The binder covered a patch of strands and loops on a DOMON domain-containing protein from Mucorineae fungi, where aromatic and aliphatic side chains lay among charged ones. The binder was a 118-residue nanobody, numbered here sequentially along the chain rather than by an antibody scheme. All structures and binding effects described here were computed, not measured.

Target sequence: MKYLFLLPFLMFVSAFCVYNDSEEVSFYIHQQPSNRGANVFKAFKRESLKPGQNACCPYTTYDCAEHTSQEEIITLRLKTQHPSGHYDFFFEVSFPAGGWIQFTGKEDSIRAYAYDAHGQSVDYAFTESSNTLIE

Starting nanobody: EVQLVESGGGLVQPGGSLRLSCTASGMIFGLNTMGWYRQAPGNQRELAATISSFRKTKYADSVKGRFTISRDKNTVYLQMNSLKPEDTAVYYCHLDNDRSAGPDPDYWGQGTQVTVSS

The predicted pose of the binder on its target:
């Protein structure tokens, strides 16, 4: 019996990534200035990360990680984008700059999993954020 | 470690109202669901109401329309209106943490007594 394991592509990826493996929800994503380098005009941003999509930012550049370290903690501000437009919710997550966060589940039961640069599961910080977008 | 501190219980006449509150303190990782379970003497603990980080609510059929759960970050509130003698129970605050690493831990408050009696 053979199992095909679909692992995140870790080889030669020096980045943090967001995977939207949810079924129905898209995400607005904007990295906050406090966790990245001096070029604020190159902030990692996605207007709508749709189900099945992913996006990455190389931590080896100051645009994505202030200290260019795979272990430093980066913070993303997200907003849920529901097909119905029923419930938009701003929040922040923080996880290692060499790792990733995966969103899963249905519109009413979103769950997230975070991993470090070595593919090991790690906890992520979660906080509610204001509706004010960060420049 | 997470600690849950409840308040707002007491004695009330049928048809009256009470508002419970519960604040979670300590390190909470990731998304979570908070809420209230209740236990009457001689019964098993049962769900009354829950609310997720993204504000999805769930109510027991016996309290729908009378109880309203709401949430501000890590503080949860239960507005209980039109109280009936059968609502008499110890109400326990609960937090279920949807952690990324390891099992989902859950936490319970000490309980607050609600008594509905004429």
């Amino acid at each position: 019996m053979k199992y095909l394991f679909l692992l995140p592509f870790l080889m030669f990826v020096s980045a943090f990534c967001v995977y939207n493996d949810s079924e129905e929800v898209s995400f607005y994503i904007h990295q906050q200035p406090s966790n990245r380098g001096a070029n604020v005009f190159k902030a990692f941003k996605r207007e709508s990360l749709k189900p099945g999509q992913n996006a990455c930012c190389p931590y080896t550049t100051y645009d994505c990680a202030e200290h260019t370290s795979q272990e430093e903690i980066i913070t993303l501000r997200l907003k849920t984008q529901h097909p119905s437009g029923h419930y938009d919710f701003f929040f922040e997550v923080s996880f290692p700059a060499g790792g990733w966060i995966q969103f899963t589940g249905k519109e009413d039961s979103i769950r997230a999993y975070a991993y470090d640069a070595h593919g090991q599961s790690v906890d992520y910080a979660f906080t509610e954020s204001s509706n004010t977008l960060i420049e | 470690e997470v600690q849950l501190v409840e308040s707002g219980g007491g004695l009330v006449q049928p048809g009256g109202s009470l508002r419970l509150s519960c604040t979670a303190s300590g390190m909470i990782f990731g998304l979570n669901t908070m809420g209230w379970y209740r236990q009457a003497p001689g019964n098993q603990r049962e769900l009354a109401a829950t609310i997720s980080s993204f504000r999805k609510t769930k109510y027991a059929d016996s309290v729908k329309g009378r109880f309203t759960i709401s949430r501000d970050k890590n503080t949860v509130y239960l507005q209980m209106n039109s109280l009936k003698p059968e609502d008499t129970a110890v109400y326990y605050c609960h937090l279920d943490n949807d952690r990324s690493a390891g099992p989902d831990p859950d936490y319970w408050g000490q309980g607050t007594q609600v008594t509905v009696s004429s």

At the start, the binder's CDR1 rested against target Ile110, Arg111 and the stretch from Asp123 to Phe126. In CDR2, Phe54 sat among target Thr80, Phe89, Phe91, Ile110 and Phe126, while Arg55 formed a salt bridge with target Glu128. CDR3 met target Arg111, Tyr113, Ala114 and Ser121 to Tyr124. Each trial made changes to the parent sequence, meaning the best design up to that point.

I'd call Phe54Ile+Ser100Met, the first trial, a heavy loser for predicted binding. The variant had no reliable pose. It gave up both the ring at binder position 54 and the small CDR3 serine that hydrogen-bonded to the backbone of target Ala114 and Val122, and either loss could have been responsible.

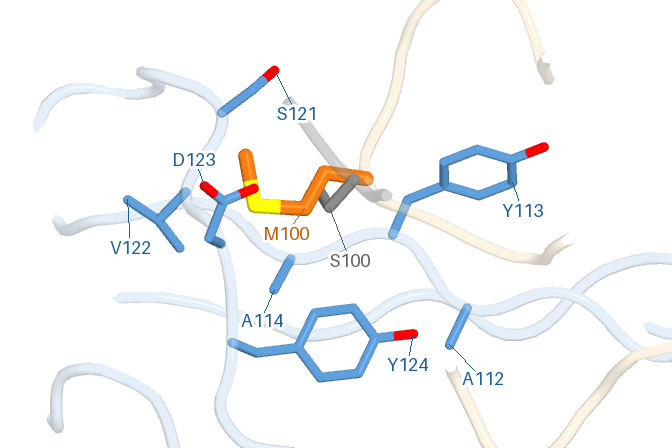
Ser100Met near target Tyr113, Ala114, Val122 and Tyr124, with the old side chain gray, the new one orange and target residues blue. Dashes in these pictures mark polar contacts in a single prediction; only those that persist from model to model count as bonds in the text.

With Phe29Ser+Ser52Asn+Asp98Lys, the binder was predicted to bind far less tightly. Phe29 in CDR1 had touched target Asp123, Asp98 in CDR3 had touched target Arg111, and Ser52 in CDR2 had no steady partner. No convincing complex emerged to show which change mattered.

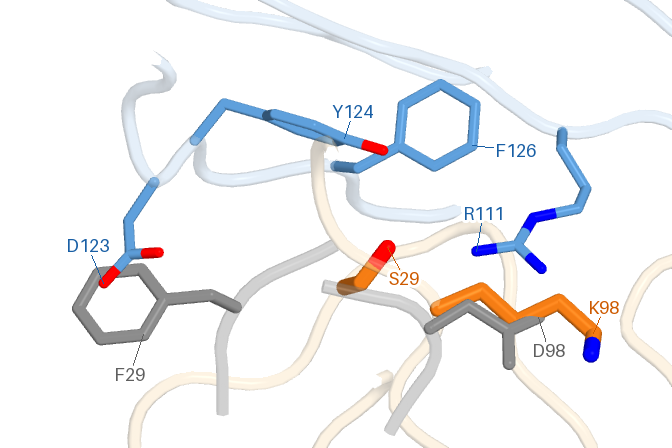
Asp98Lys and Phe29Ser with target Arg111, Asp123, Tyr124 and Phe126.

The modelled interaction of the Phe29Tyr+Lys56Tyr variant gained strength over the parent sequence. Tyr29 left target Asp123 for Phe126 and Glu128, hydrogen-bonding to the latter. In CDR2, Lys56 had touched only target Asp108, whereas Tyr56 also reached His86 and Glu107. Tyrosine offers both a broad ring and a hydroxyl, which may suit these partly polar surfaces. Both changes were carried forward.

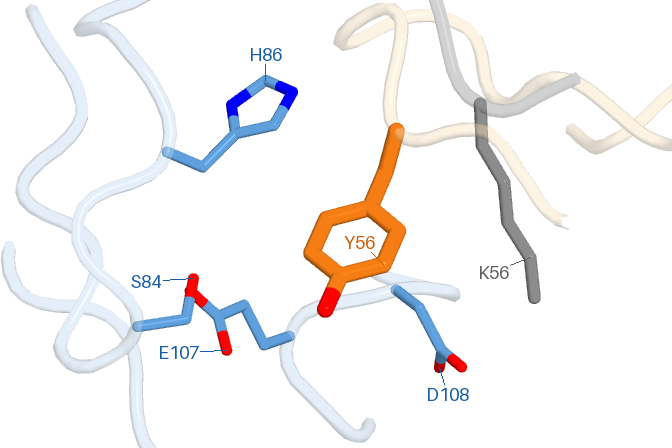
Lys56Tyr with target Ser84, His86, Glu107 and Asp108.

After Phe54Ser+Asp98Glu, the binder was expected to bind more loosely. Ser54 hydrogen-bonded to target His82 and, through its backbone, His86, but lost all the phenylalanine's packing. Glu98 gained a salt bridge with target Arg111. The new polar contacts apparently could not make up for vacating a hydrophobic site.

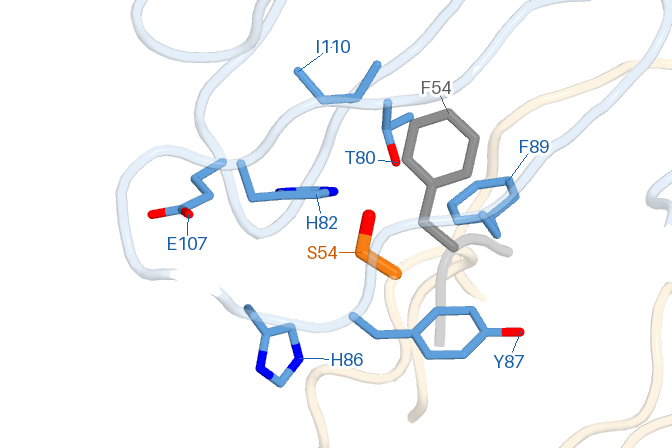
Phe54Ser with target Thr80, His82, His86, Phe89 and Ile110.

Swapping in Tyr56Ala left a weaker binder in the prediction. Alanine kept the contact with target Asp108 but could not reach His86 or Glu107. As a lone change, this supported a real contribution from the tyrosine.

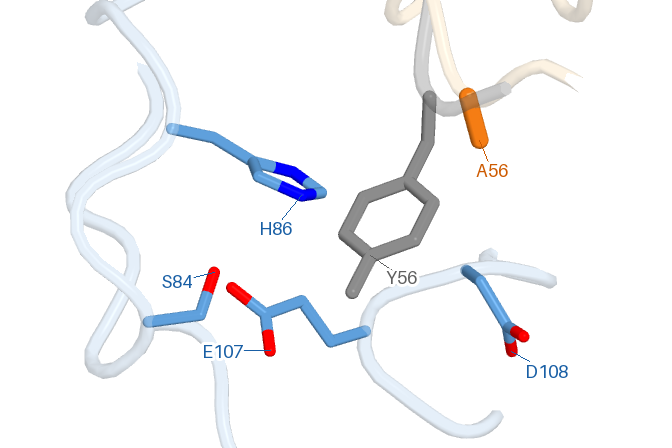
Tyr56Ala with target Ser84, His86, Glu107 and Asp108.

Of the Ile28Trp+Arg55Asn+Arg99Tyr variant and the parent sequence, the better predicted binder was the parent, by far. The variant could not be placed with confidence. Ile28 in CDR1 had touched target Asp123, and the two arginines had formed salt bridges, Arg55 with target Glu128 and Arg99 in CDR3 with Asp123. Removing both charges was a plausible cause.

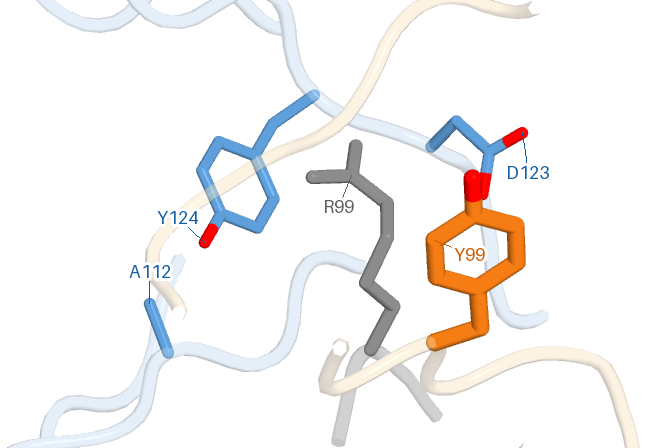
Arg99Tyr with target Ala112, Asp123 and Tyr124.

I'd call Asn32Lys neutral for predicted binding. This CDR1 asparagine had only grazed target Arg111, and the lysine found no steady partner, suggesting that the position contributed little. The parent sequence stayed.

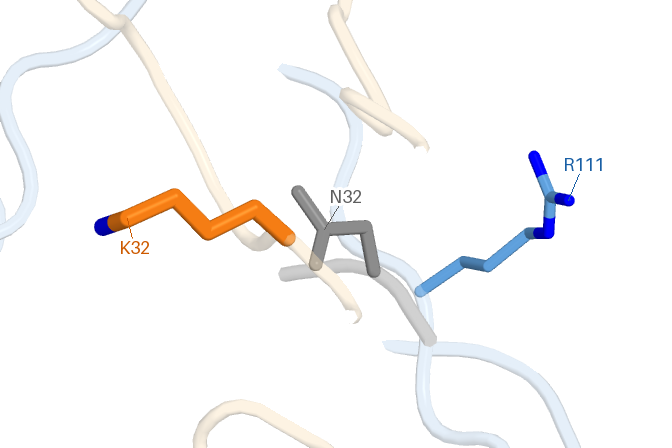
Asn32Lys beside target Arg111.

With Leu31Ser, the modelled binder appeared to hold the target less tightly. The CDR1 leucine had nestled against target Phe103, Ile110, Arg111, Ala112 and Phe126. Serine kept the backbone hydrogen bond to target Tyr124 and added another, but packed only against Phe126, and the pose shifted. Hydrophobic bulk seemed worth more here than an extra polar bond.

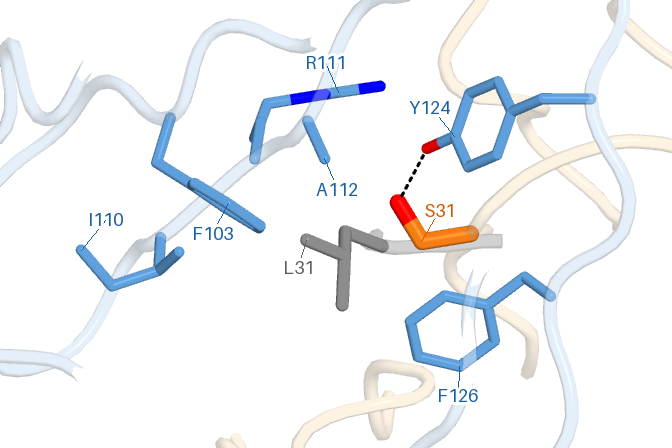
Leu31Ser with target Phe103, Ile110, Arg111, Ala112, Tyr124 and Phe126.

The computed interaction of the Arg55Gly variant lost a great deal of strength against the parent sequence. Arginine had lain along target Tyr87 and Phe89 while pairing with Glu128, and glycine merely brushed His86 and Tyr87. Both the long side chain and its charge probably mattered, and glycine may also have loosened the loop.

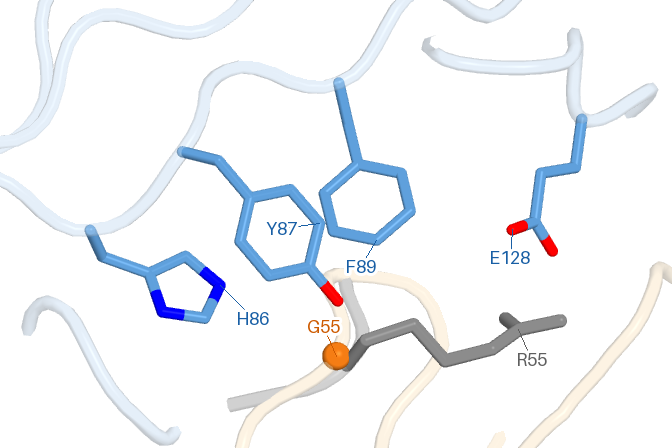
Arg55Gly with target His86, Tyr87, Phe89 and Glu128.

After Ser52Ile, the binder was predicted to bind far more loosely, with no dependable pose. The serine had made only glancing contact with target Asp108, so lost contacts did not explain the result. A branched, nonpolar side chain may have fitted poorly beside that acidic loop.

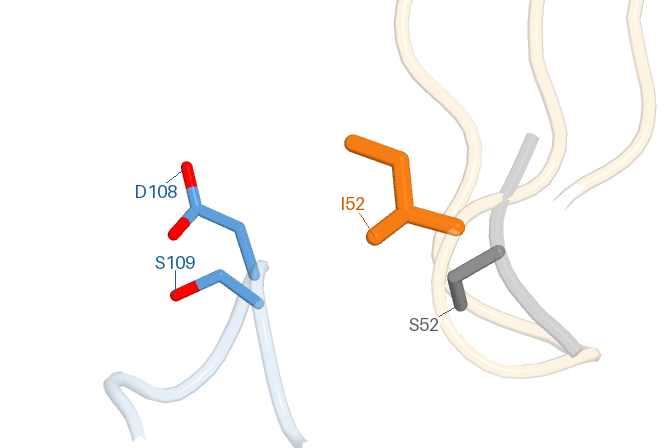
Ser52Ile with target Asp108 and Ser109.

Swapping in Tyr29Trp gave a stronger binder in the model. Tryptophan gave up the contacts with target Phe126 and Glu128 and lay against Asp123 instead, while binder Ser100 regained its hold on target Tyr113, Ala114 and Val122. The larger ring may have helped seat the loops, though the contacts alone did not explain the gain. Trp29 joined the parent sequence.

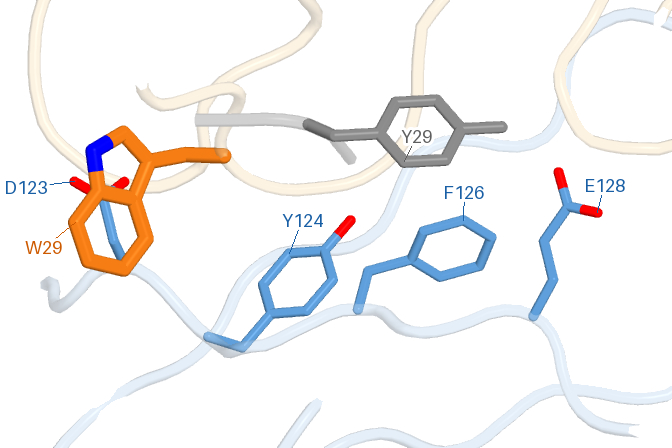
Tyr29Trp with target Asp123, Tyr124, Phe126 and Glu128.

Of the Ser52Asn+Asp96Leu+Asp98Lys variant and the parent sequence, the better predicted binder was the variant. Asn52 hydrogen-bonded to the backbone of target Asp108, and CDR3 position 96 had no steady contact before or after. Lys98 still touched target Arg111 but lost the aspartate's salt bridge. Elsewhere, binder Trp29 spread onto target Tyr124 and Ala125, and binder Gly30 regained a backbone bond with Tyr124. No single change could be credited, and all three were kept. Two had appeared in the second trial, so that loss probably reflected Phe29Ser or the different sequence around them.

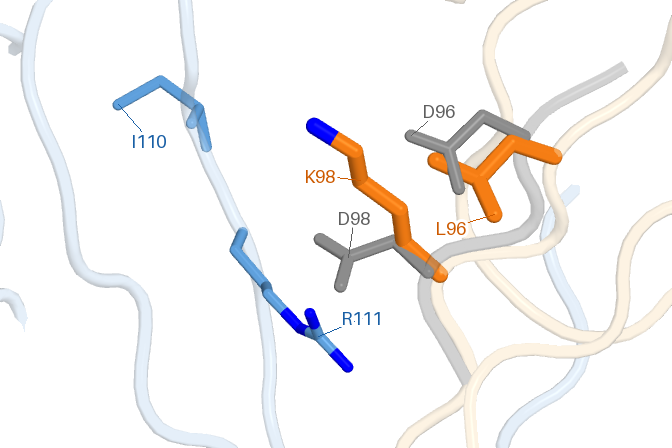
Asp98Lys and Asp96Leu with target Ile110 and Arg111.

I'd call Tyr56Asn+Lys98Trp+Arg99Tyr a heavy loser for computed binding, and its pose was uncertain. By then Tyr56 had been hydrogen-bonding to target His82 and Glu107 as well as packing on His86 and Asp108. The variant removed that ring, the lysine beside target Arg111 and the Arg99 salt bridge to target Asp123 all at once.

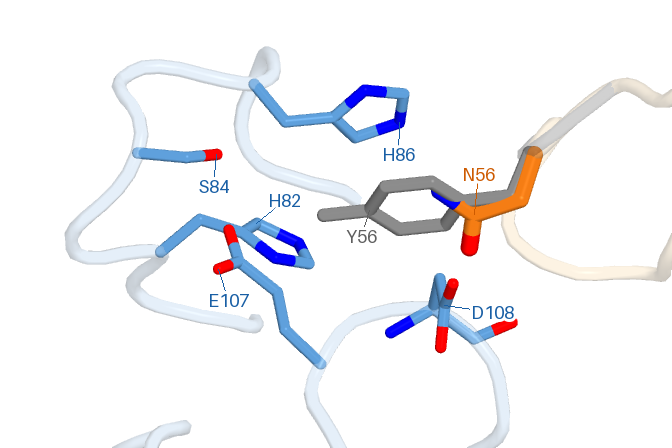
Tyr56Asn, laid onto the earlier design's pose, with target His82, His86, Glu107 and Asp108.

With Phe54Val+Arg55Tyr, the binder appeared in the model to bind far less tightly. Valine still touched target Thr80 and Ile110 but none of the three phenylalanines. Tyr55 retained target Phe89 while losing Tyr87 and the Glu128 salt bridge. The pose shifted, suggesting that these two CDR2 positions together helped fix the binder's orientation.

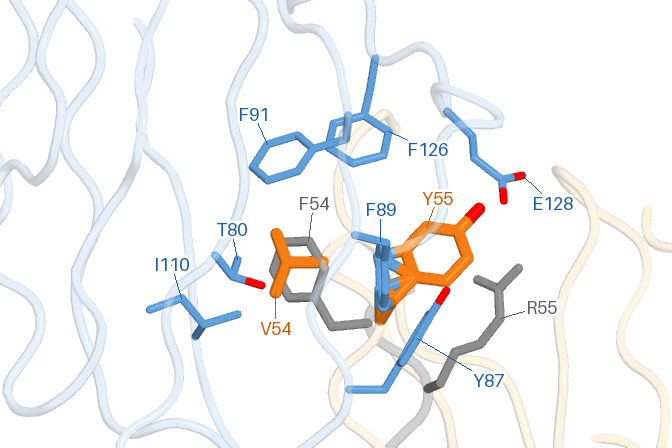
Phe54Val and Arg55Tyr with target Thr80, Tyr87, Phe89, Phe91, Ile110, Phe126 and Glu128.

The predicted interaction of the Lys98Trp variant kept about the strength of the parent sequence, so the lysine stayed. Both side chains rested against target Arg111. This tolerance pointed to Tyr56Asn or Arg99Tyr as the likelier trouble in the earlier triple change.

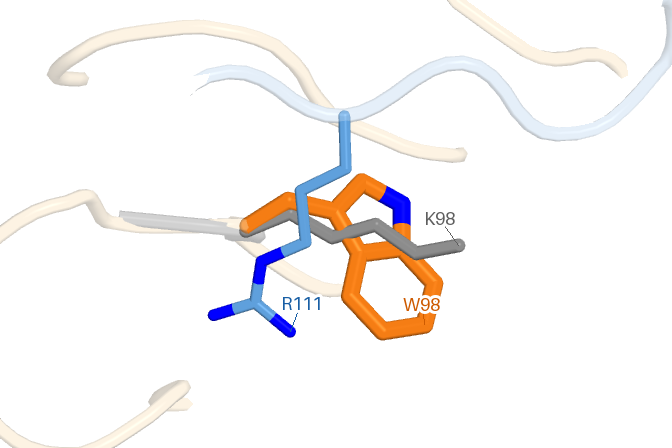
Lys98Trp beside target Arg111.

After Ser53Asp+Phe54Val, the binder was expected to bind more loosely. In CDR2, Asp53 kept the serine's contact with target Phe126 and added Phe89, but brought a negative charge close to Glu128. Val54 kept a backbone bond to target His86 yet packed only on Phe89. Repulsion and an underfilled site could each have contributed.

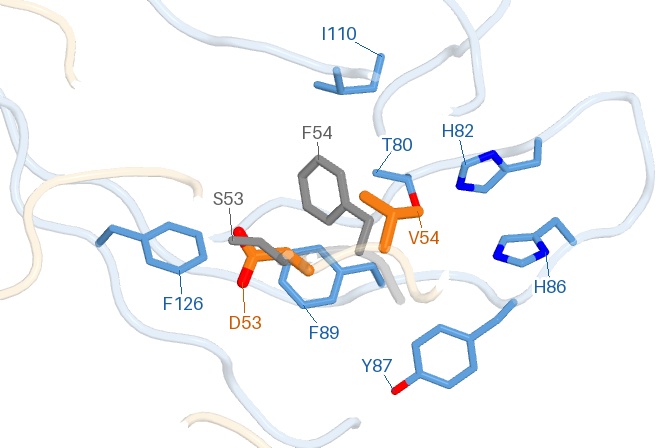
Phe54Val and Ser53Asp with target Thr80, His86, Phe89, Ile110 and Phe126.

Swapping in Phe54Leu+Arg55Lys+Asp104Gly left a much weaker predicted binder with no trustworthy pose. Leucine preserved hydrophobicity and lysine preserved charge, but neither reproduced the original shape. The glycine also removed a CDR3 salt bridge to target Arg111, so the causes could not be separated.

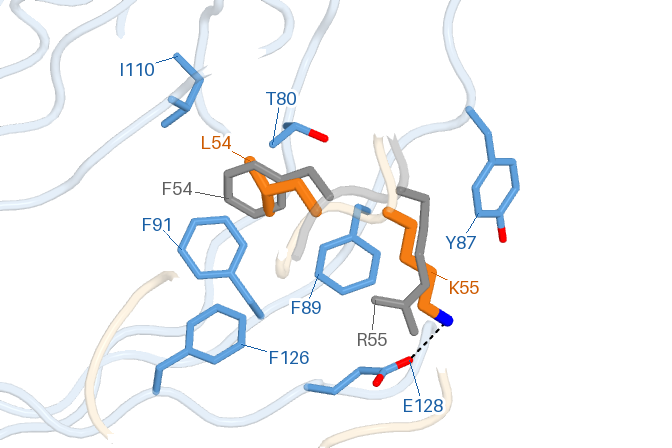
Phe54Leu and Arg55Lys with target Thr80, Tyr87, Phe89, Phe91, Ile110, Phe126 and Glu128.

Of the Ser53Gly+Arg99Asn+Ser100Leu variant and the parent sequence, the parent was by far the better predicted binder. The variant lacked a settled pose. Ser53 had touched target Phe126, Arg99 had paired with target Asp123, and Ser100 had bonded to the backbone of target Ala114 and Val122. Leucine could not supply those side-chain hydrogen bonds and may have crowded the site.

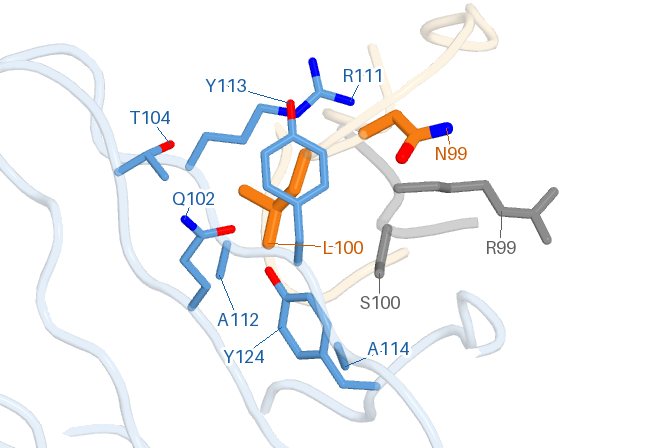
Ser100Leu and Arg99Asn, laid onto the earlier design's pose, with target Arg111, Tyr113, Ala114 and Tyr124.

The best design overall came from the twelfth trial and carried Phe29Trp+Ser52Asn+Lys56Tyr+Asp96Leu+Asp98Lys relative to the start. It was predicted to bind far better than the starting nanobody, with a confidently modelled interface.

Final sequence: EVQLVESGGGLVQPGGSLRLSCTASGMIWGLNTMGWYRQAPGNQRELAATINSFRYTKYADSVKGRFTISRDKNTVYLQMNSLKPEDTAVYYCHLLNKRSAGPDPDYWGQGTQVTVSS

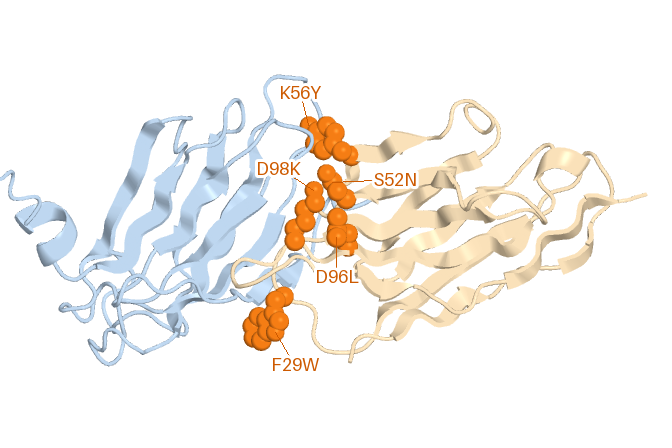
The whole final complex, with the target pale blue, the binder pale orange and side chains that differ from the start as orange spheres.

Against this target, the predictions favored hydrophobic filling around Ile110 and Phe126, supplied by binder Leu31 and Phe54. They also favored arginine at binder position 55 to span target Tyr87, Phe89 and Glu128, tyrosine at 56 for the loops bearing target His86 and Glu107, and tryptophan at 29 beside target Asp123 to Ala125. Single changes supported positions 29, 31, 55 and 56. The case for Phe54, and for Arg99 and Ser100 at the target's Asp123 and nearby backbone, rested on combined changes, all of which fared worse.

Binder position 52 accepted a small polar residue, while 32 and 98 tolerated the single changes tried. The predictions argued against shrinking the side chains at 31, 54, 55 and 56, placing isoleucine at 52 and, less certainly, giving up the salt bridges made by 99 and 104, adding bulk at 100 or putting an acid at 53 near target Glu128.